# A nanobody against a Paenibacillus DUF2508 protein

The surface this nanobody covered was mostly helical, with aromatic and aliphatic side chains set among charged ones. It belonged to a DUF2508 domain-containing protein from Paenibacillus.

Target sequence: MDALQWTDRLRQEIYEAHLEWENANRFFDYALGKDQIDYAIYAIITAEKRYDSLLRTAKRACKSWSEWRAVQ

Starting nanobody: EVQLVESGGGVVQPGGSLRLSCAASGFTISNHVMYWYRQAAGIERELIAAINRRGSTYYVDSVKGRFTISRDNSENTMYLQMNSLRAEDTGLYYCATIGPRGYPDGRGYWGQGTLVTVSS

A model of the two together, with the target as the first chain:
């Protein structure tokens, strides 16, 4: 996988994780009753963990990609 | 500029009470979902309470019945009333909000935290 294709794929995944996080927060904002509130909170926590994991991967990959380009 | 400043932490005996404050500036708290998190040493930060724009609340099971989240819109301040405190409640307490869309690297706005120590 070349660096450009890998970067685009990772960027798309980060965008999707951010949308999931926004949707979960919006769902909590309109949640009624305990079941919807609990679901919304779990969705927020899950989206936060996924988003954080993807950002760590991107930071690691950017370091590696920058080092690769510097050698070229 | 959006700022959140926590206060009210301190040292308290088991069974005691504390009231934490989260003073907000740069936005109106009634227009946002507000959260309380805590972090004990060596443990991941844990969401413990939340309040949405309609005033509906969430509490994690370990604090339910002991902690109460509230806000005072006229003071633009959120509170966490903590009763029946126990040693496991020791940690750094943060308030947070989900800001407007557009932080690719961020998760919204956080305060610096206020330390709560429940000592035997």
């Amino acid at each position: 996988m070349d660096a450009l294709q890998w970067t685009d794929r990772l960027r798309q995944e980060i965008y999707e994780a951010h949308l999931e996080w926004e949707n979960a927060n919006r769902f909590f904002d309109y949640a009624l009753g305990k079941d919807q509130i609990d679901y919304a909170i779990y969705a927020i926590i899950t989206a936060e963990k996924r988003y954080d994991s993807l950002l760590r991967t991107a930071k690691r990959a950017c370091k590696s990609w920058s080092e690769w380009r510097a050698v070229q | 500029e959006v700022q959140l400043v926590e206060s009210g932490g301190g040292v308290v005996q088991p069974g005691g009470s504390l009231r934490l404050s989260c003073a907000a500036s740069g936005f109106t708290i009634s227009n946002h979902v507000m959260y309380w998190y805590r972090q004990a040493a060596g443990i991941e930060r844990e969401l413990i309470a939340a309040i949405n724009r309609r005033g509906s609340t969430y509490y994690v099971d370990s604090v339910k019945g002991r902690f109460t989240i509230s806000r005072d819109n006229s003071e633009n301040t959120m509170y966490l009333q903590m009763n029946s405190l126990r040693a496991e409640d020791t940690g750094l307490y943060y308030c947070a909000t989900i800001g407007p869309r557009g932080y690719p690297d961020g998760r919204g706005y956080w305060g610096q935290g206020t330390l709560v120590t429940v000592s035997s």

All structures and binding outcomes here were predicted, and none was measured. Residues are numbered sequentially along each chain, without an antibody scheme. Each design was made from the best one so far, called the reference, and compared with it.

## CDR1 and CDR3 along the helices

In design 1, Asn31Ser + Arg101Ser moved predicted binding neither clearly up nor down, and the starting nanobody remained the reference. Position 31 had no steady contact before or after, and Ser101 gave up only a glancing touch on target Glu22.

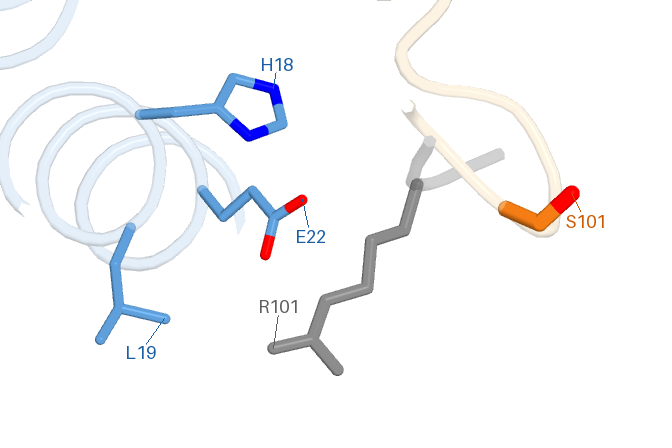
Arg101Ser near target His18, Leu19 and Glu22, with the old side chain gray, the new one orange and target residues blue. Only one of the repeated predictions is pictured each time, with dashes for its possible hydrogen bonds; the text follows the consensus of the predictions, so the two can differ.

Design 2, carrying Val33Ile + Tyr103Gly + Asp105Gly, gained predicted affinity and became the reference. Val33 had rested on target Phe28, and the longer isoleucine also reached target Asn25 and Asp29. The glycines, like their predecessors, only grazed the surface, but may have freed the loop: Pro104, between them, now lay against target His18, Trp21 and Glu48. No single mutation could be credited.

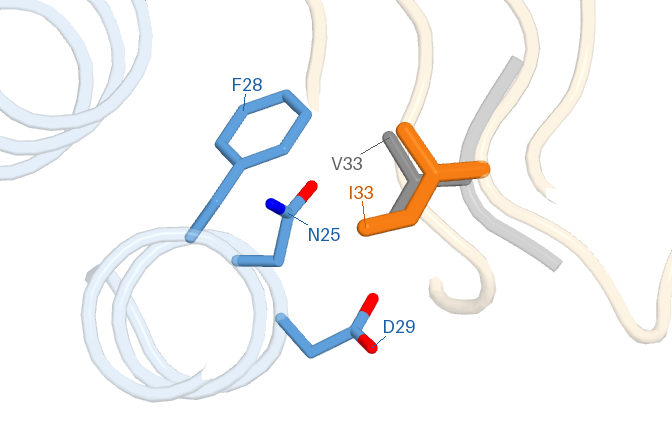
Val33Ile beside target Asn25, Phe28 and Asp29.

With Ile33Val + Arg101Gly + Gly103Tyr + Gly105Asp, design 3 was expected to bind worse than the reference. It largely undid the previous step. Val33 fell short of target Asn25, Tyr103 took over from Pro104 on target His18, and two CDR2 hydrogen bonds to target Asp29 disappeared.

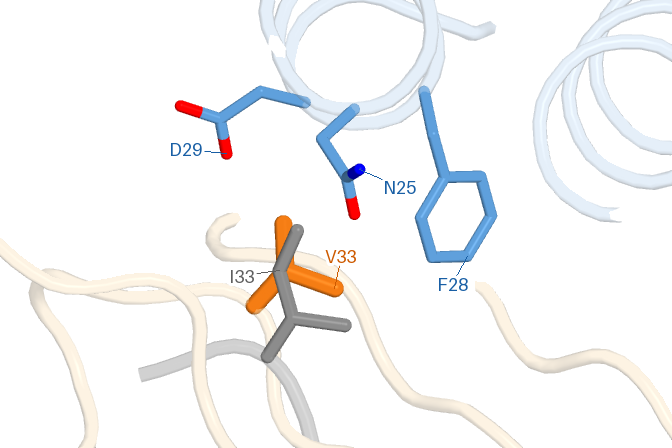
Ile33Val beside target Asn25, Phe28 and Asp29.

In design 4, Tyr35Phe + Asn52Gly + Ile98Leu left modelled affinity lower. In the reference, Tyr35 hydrogen-bonded to target Asn25, Asn52 bonded to the backbone of target Phe28, and Ile98 lay on target Trp21 and Asn25. The new side chains could form neither bond, a plausible cost, but the binder could not be placed reliably.

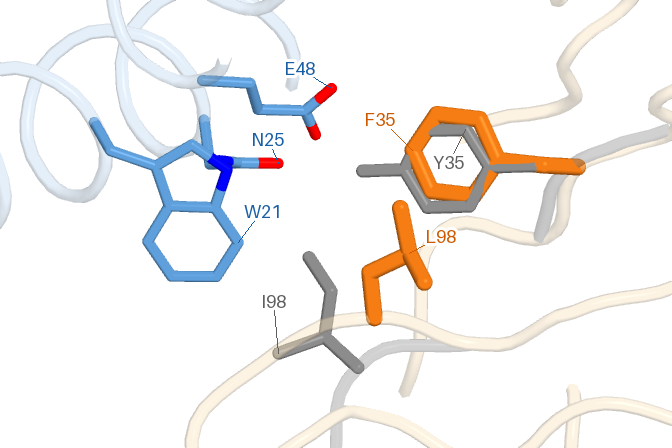
Ile98Leu and Tyr35Phe, laid onto the reference pose, near target Trp21, Asn25 and Glu48.

For design 5, Arg107Phe, the predicted change in binding was negligible, and the reference stood. Arg107 had held no steady contact, whereas the phenyl ring settled against target Ala17, His18, Trp21, Glu48 and Tyr51. However, Pro104 lost its hold on the same patch, so one set of contacts probably just replaced another.

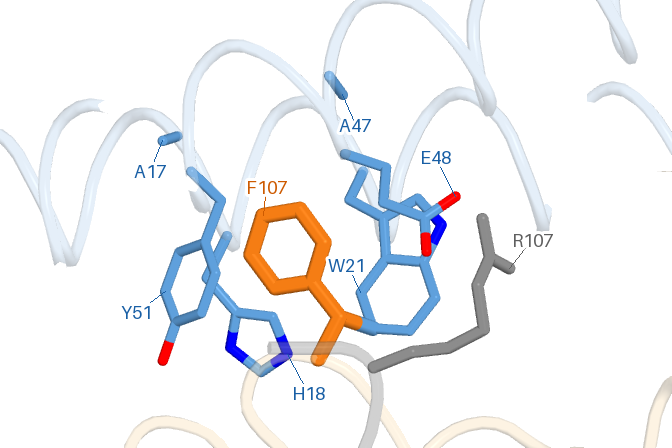
Arg107Phe near target His18, Trp21 and Tyr51, with the old binder laid onto the new pose.

Per the model, Asn52Leu + Tyr58Gly + Gly103Tyr + Gly105Tyr moved binding downward in design 6. No dependable complex emerged. Leucine could not keep the Asn52 hydrogen bond, and glycine removed the ring covering target Ile37 and Ile41, so either loss may have contributed.

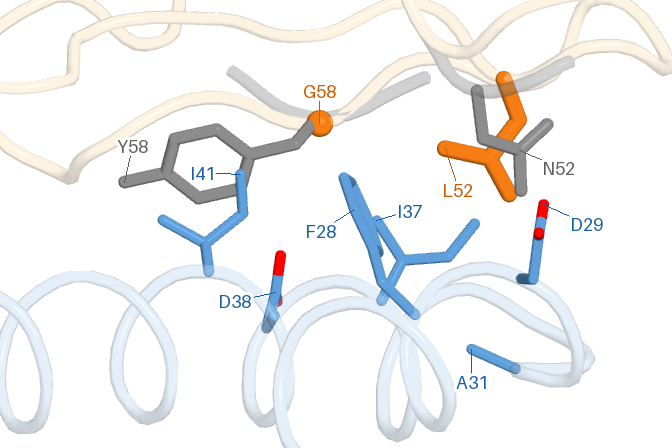
Asn52Leu and Tyr58Gly near target Phe28, Asp29, Ile37 and Ile41.

Design 7, carrying Gly103Arg + Arg107Tyr, showed about the same predicted affinity as the reference and was not kept. Arg103 only skimmed target His18, Trp21 and Tyr51, and Tyr107 found no steady partner, so the interface gained little.

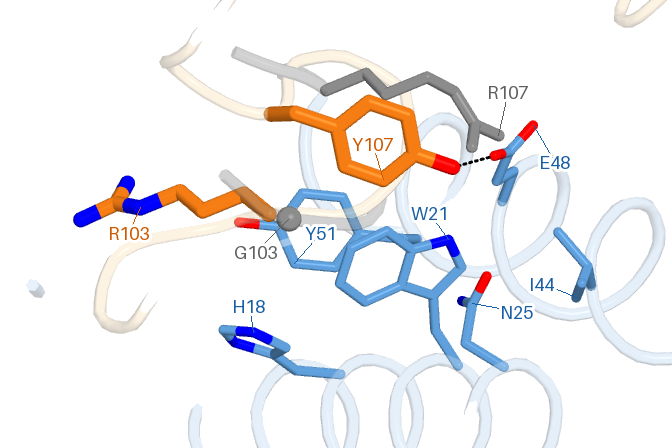
Arg107Tyr and Gly103Arg near target His18, Trp21 and Tyr51.

## The target's Asp29 region and His18 patch

Following Arg53Gln + Arg54Phe + Gly102Arg + Arg107Phe, design 8 was predicted to bind better and became the reference. Gln53 gave up a salt bridge to target Asp29 but still hydrogen-bonded to it, and Phe54 leaned on target Tyr30 and Leu32. Where Gly102 had made only fleeting contact, Arg102 lay against target His18 and bonded to the backbone of target Gln72. Phe107 again took over from Pro104. Because the pose also shifted, the gain could not be traced to one mutation.

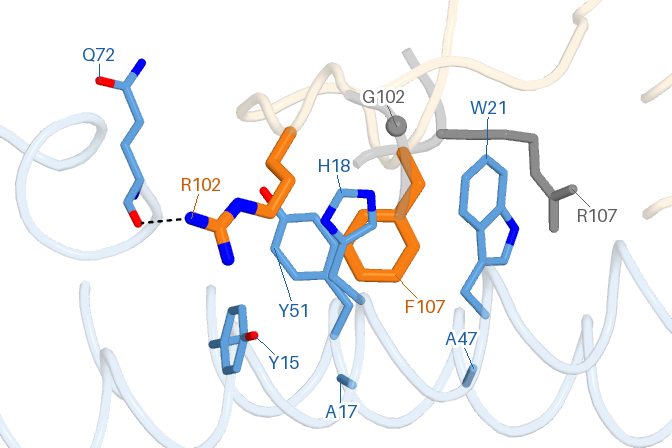
Arg107Phe and Gly102Arg near target His18, Trp21, Tyr51 and Gln72, with the old binder laid onto the new pose.

In design 9, Phe54Arg left computed affinity higher and was carried forward. The restored arginine only brushed target Asp29 through Leu32, so its direct contacts did not explain the gain. A positive charge near the acidic aspartate may have helped. Elsewhere, a Gln53 hydrogen bond moved from that aspartate's backbone to its side chain, and the Arg102 backbone bonded to target Tyr51.

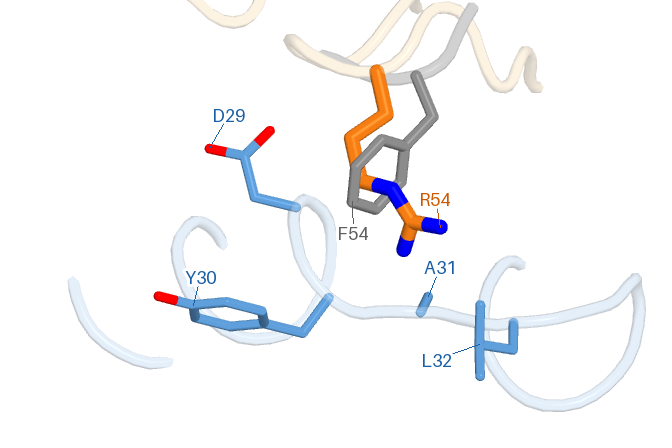
Phe54Arg beside target Asp29, Tyr30, Ala31 and Leu32.

For design 10, Tyr35Phe + Gln53Lys, the prediction was an increase in binding, making it the reference. Without its hydroxyl, position 35 exchanged a hydrogen bond to target Asn25 for nonpolar contact with target Ile44. Lys53 restored the salt bridge to target Asp29, and Pro104 now met target Trp68. Both substitutions made chemical sense, but neither was tested alone.

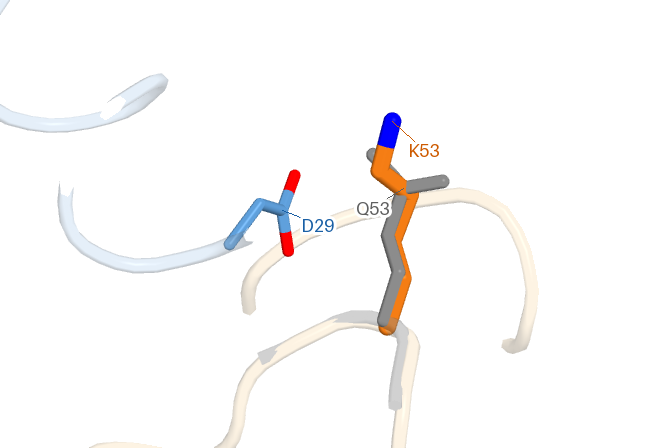
Gln53Lys beside target Asp29.

## Around the target's Phe28 and Tyr51

In design 11, Ala50Phe + Asn52Arg + Arg102Leu + Phe107Asn moved modelled binding sharply downward. No trustworthy pose remained. Ala50 and Asn52 had both sat against target Phe28, where larger residues may not have fitted, and CDR3 lost a hydrogen-bonding side chain and an aromatic ring beside target His18.

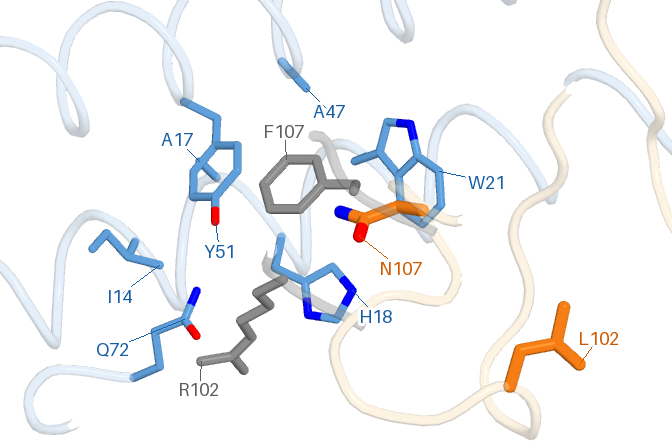
Phe107Asn and Arg102Leu, laid onto the reference pose, near target His18, Trp21 and Tyr51.

Design 12, carrying only Asn52Phe, showed a large loss of predicted affinity. Asn52 had nestled against target Phe28 and Asp29 while bonding to the former's backbone. Phenylalanine is bulkier and cannot make that bond, and the binder's placement became uncertain. This isolated change suggested that the site needed a compact polar residue.

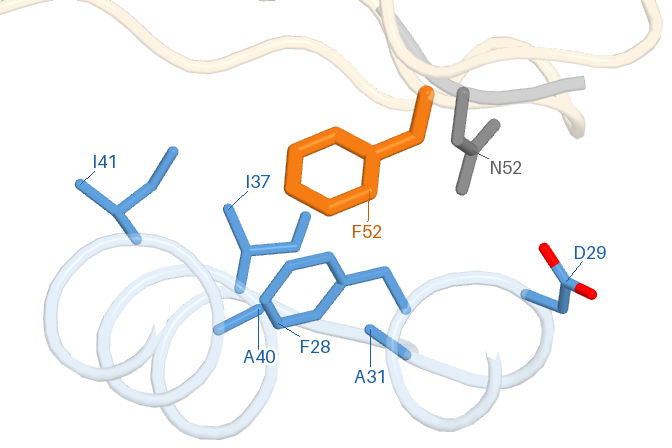
Asn52Phe near target Phe28, Asp29, Ala31 and Ile37.

After His32Tyr + Phe35Tyr + Gly99Pro, design 13 was expected to bind far worse. Tyr35 regained its bond to target Asn25, while Tyr32 and Pro99 made no steady contact. Arg102, however, let go of target His18, and the Gly103 backbone lost a bond to target Tyr51. Proline's rigidity may have reshaped CDR3.

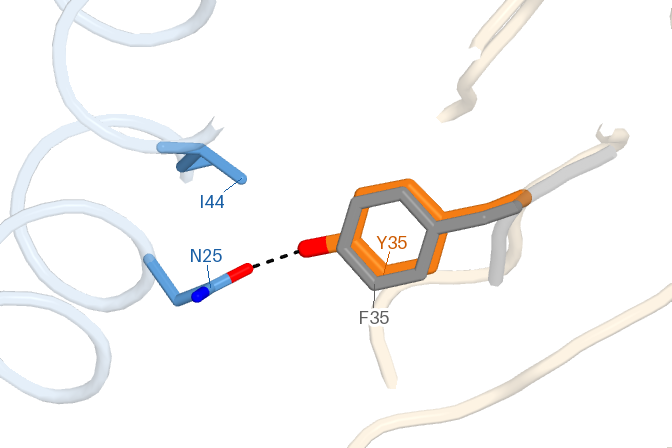
Phe35Tyr near target Asn25 and Ile44.

In design 14, Ile51Leu + Gly106Val left predicted affinity far lower. Before and after, position 51 only grazed target Phe28, and position 106 target Tyr51. Yet Arg102 and Gly103 lost the same contacts as in design 13, while Arg101 engaged target Tyr51 and Gln72. The damage was probably indirect, through loop shape.

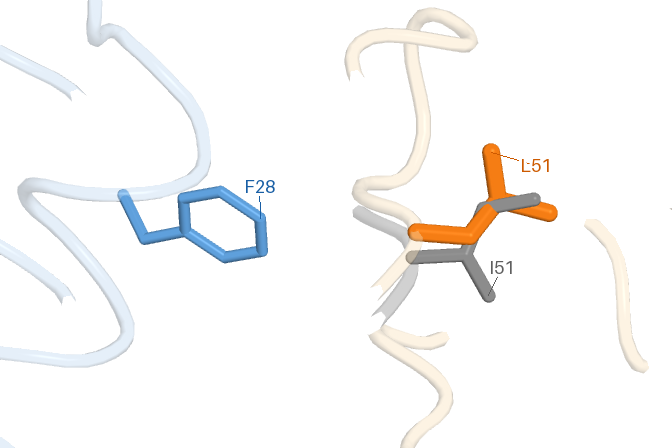
Ile51Leu beside target Phe28.

## CDR3 on the aromatic patch

For design 15, Ile98Glu + Gly103Ser + Phe107Tyr, the computed result was a decrease in binding. Glu98 kept contact with target Trp21 but lost target Asn25, and Ser103 lacked glycine's backbone bond to target Tyr51. Tyr107 added a bond to the backbone of target Ala47, apparently too little to offset those losses or the charge introduced at a hydrophobic contact.

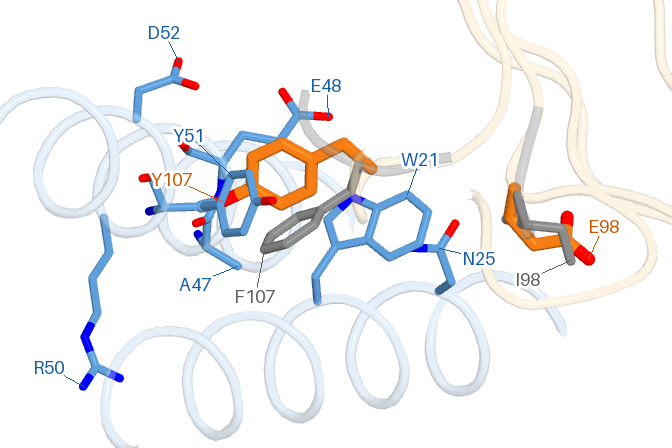
Phe107Tyr and Ile98Glu near target Trp21, Asn25, Ala47 and Tyr51.

Per the model, Asn52Leu + Arg102Lys + Phe107Leu + Gly108Ser sent binding steeply downward in design 16. As with every replacement of Asn52, no reliable pose was found. The changes at 102 and 107 may also have loosened the grip on target His18 and Trp21.

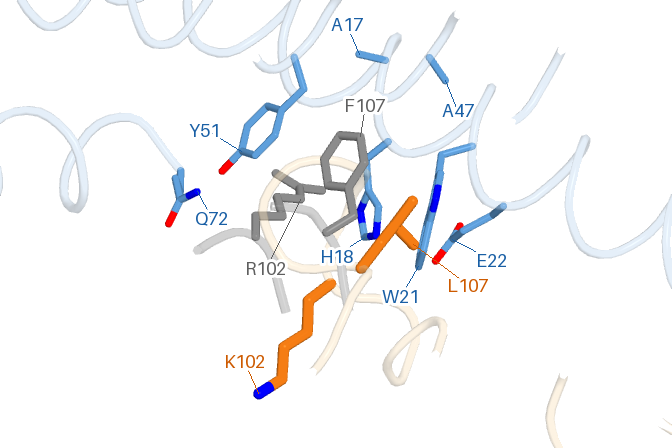
Phe107Leu and Arg102Lys, laid onto the reference pose, near target His18, Trp21 and Tyr51.

Design 17, carrying Pro100Asn + Arg102Ile + Phe107Ile, showed a large drop in predicted affinity. Position 100 stayed peripheral. Ile102 touched target Tyr51 but lost arginine's hydrogen bonds to it and to target His18. Ile107 kept target Trp21 and Tyr51 without reaching target Ala17 or His18. The branched side chains seemed too short to span this patch.

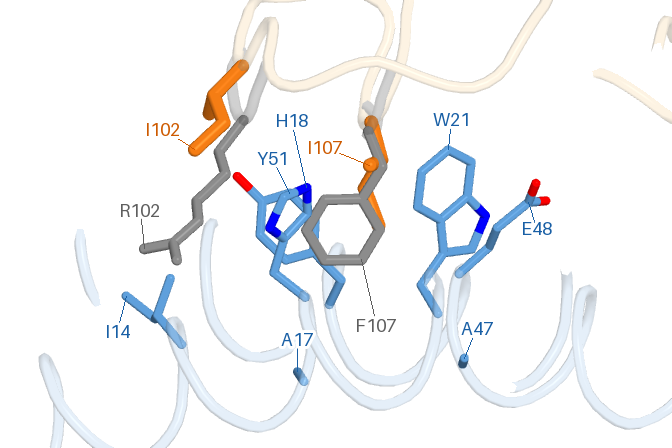
Phe107Ile and Arg102Ile near target Ala17, His18, Trp21 and Tyr51.

Following Ile33Gly + Lys53Tyr + Arg102Ile + Gly103Met, design 18 was predicted to bind far worse. Gly33 offered a backbone bond to target Asp29 in place of isoleucine's packing, and Tyr53 could not keep the salt bridge. Ile102 still touched target His18, but the hydrogen bonds from positions 102 and 103 were gone. Losses across all three CDRs probably added up.

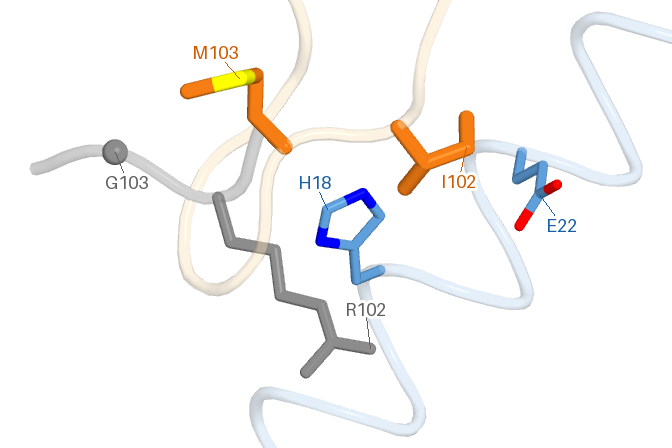
Arg102Ile and Gly103Met near target His18 and Glu22, with the old binder laid onto the new pose.

## The whole interface

Design 10 was the best overall, with far better predicted binding than the start. It carried Val33Ile + Tyr35Phe + Arg53Lys + Gly102Arg + Tyr103Gly + Asp105Gly + Arg107Phe.

Final nanobody: EVQLVESGGGVVQPGGSLRLSCAASGFTISNHIMFWYRQAAGIERELIAAINKRGSTYYVDSVKGRFTISRDNSENTMYLQMNSLRAEDTGLYYCATIGPRRGPGGFGYWGQGTLVTVSS

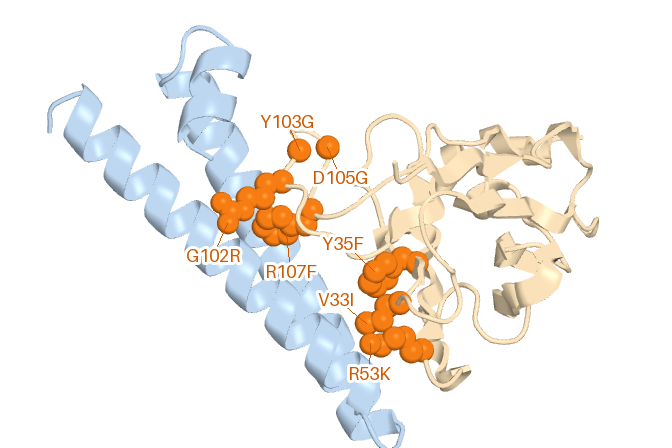
The final complex, with the target pale blue, the binder pale orange and side chains that differ from the start as orange spheres.

Around target Phe28 and Asp29, the predictions favored hydrophobic Ile33, small Ala50, positive charges at 53 and 54 and, most clearly, hydrogen-bonding Asn52. Phe35, Leu47 and Tyr58 covered the target's isoleucines 41, 44 and 45. Framework Tyr37 and Glu44, never varied, made polar links to target Glu48 and Lys49.

On target His18, Trp21 and Tyr51, the predictions favored nonpolar Ile98, long, hydrogen-bonding Arg102 and aromatic Phe107 within a glycine-rich loop, although Phe107 alone brought no gain. They disfavored replacing Asn52, as well as combinations that put aliphatic residues at 102 and 107 or replaced the glycines at 99, 103 or 106 in the final loop.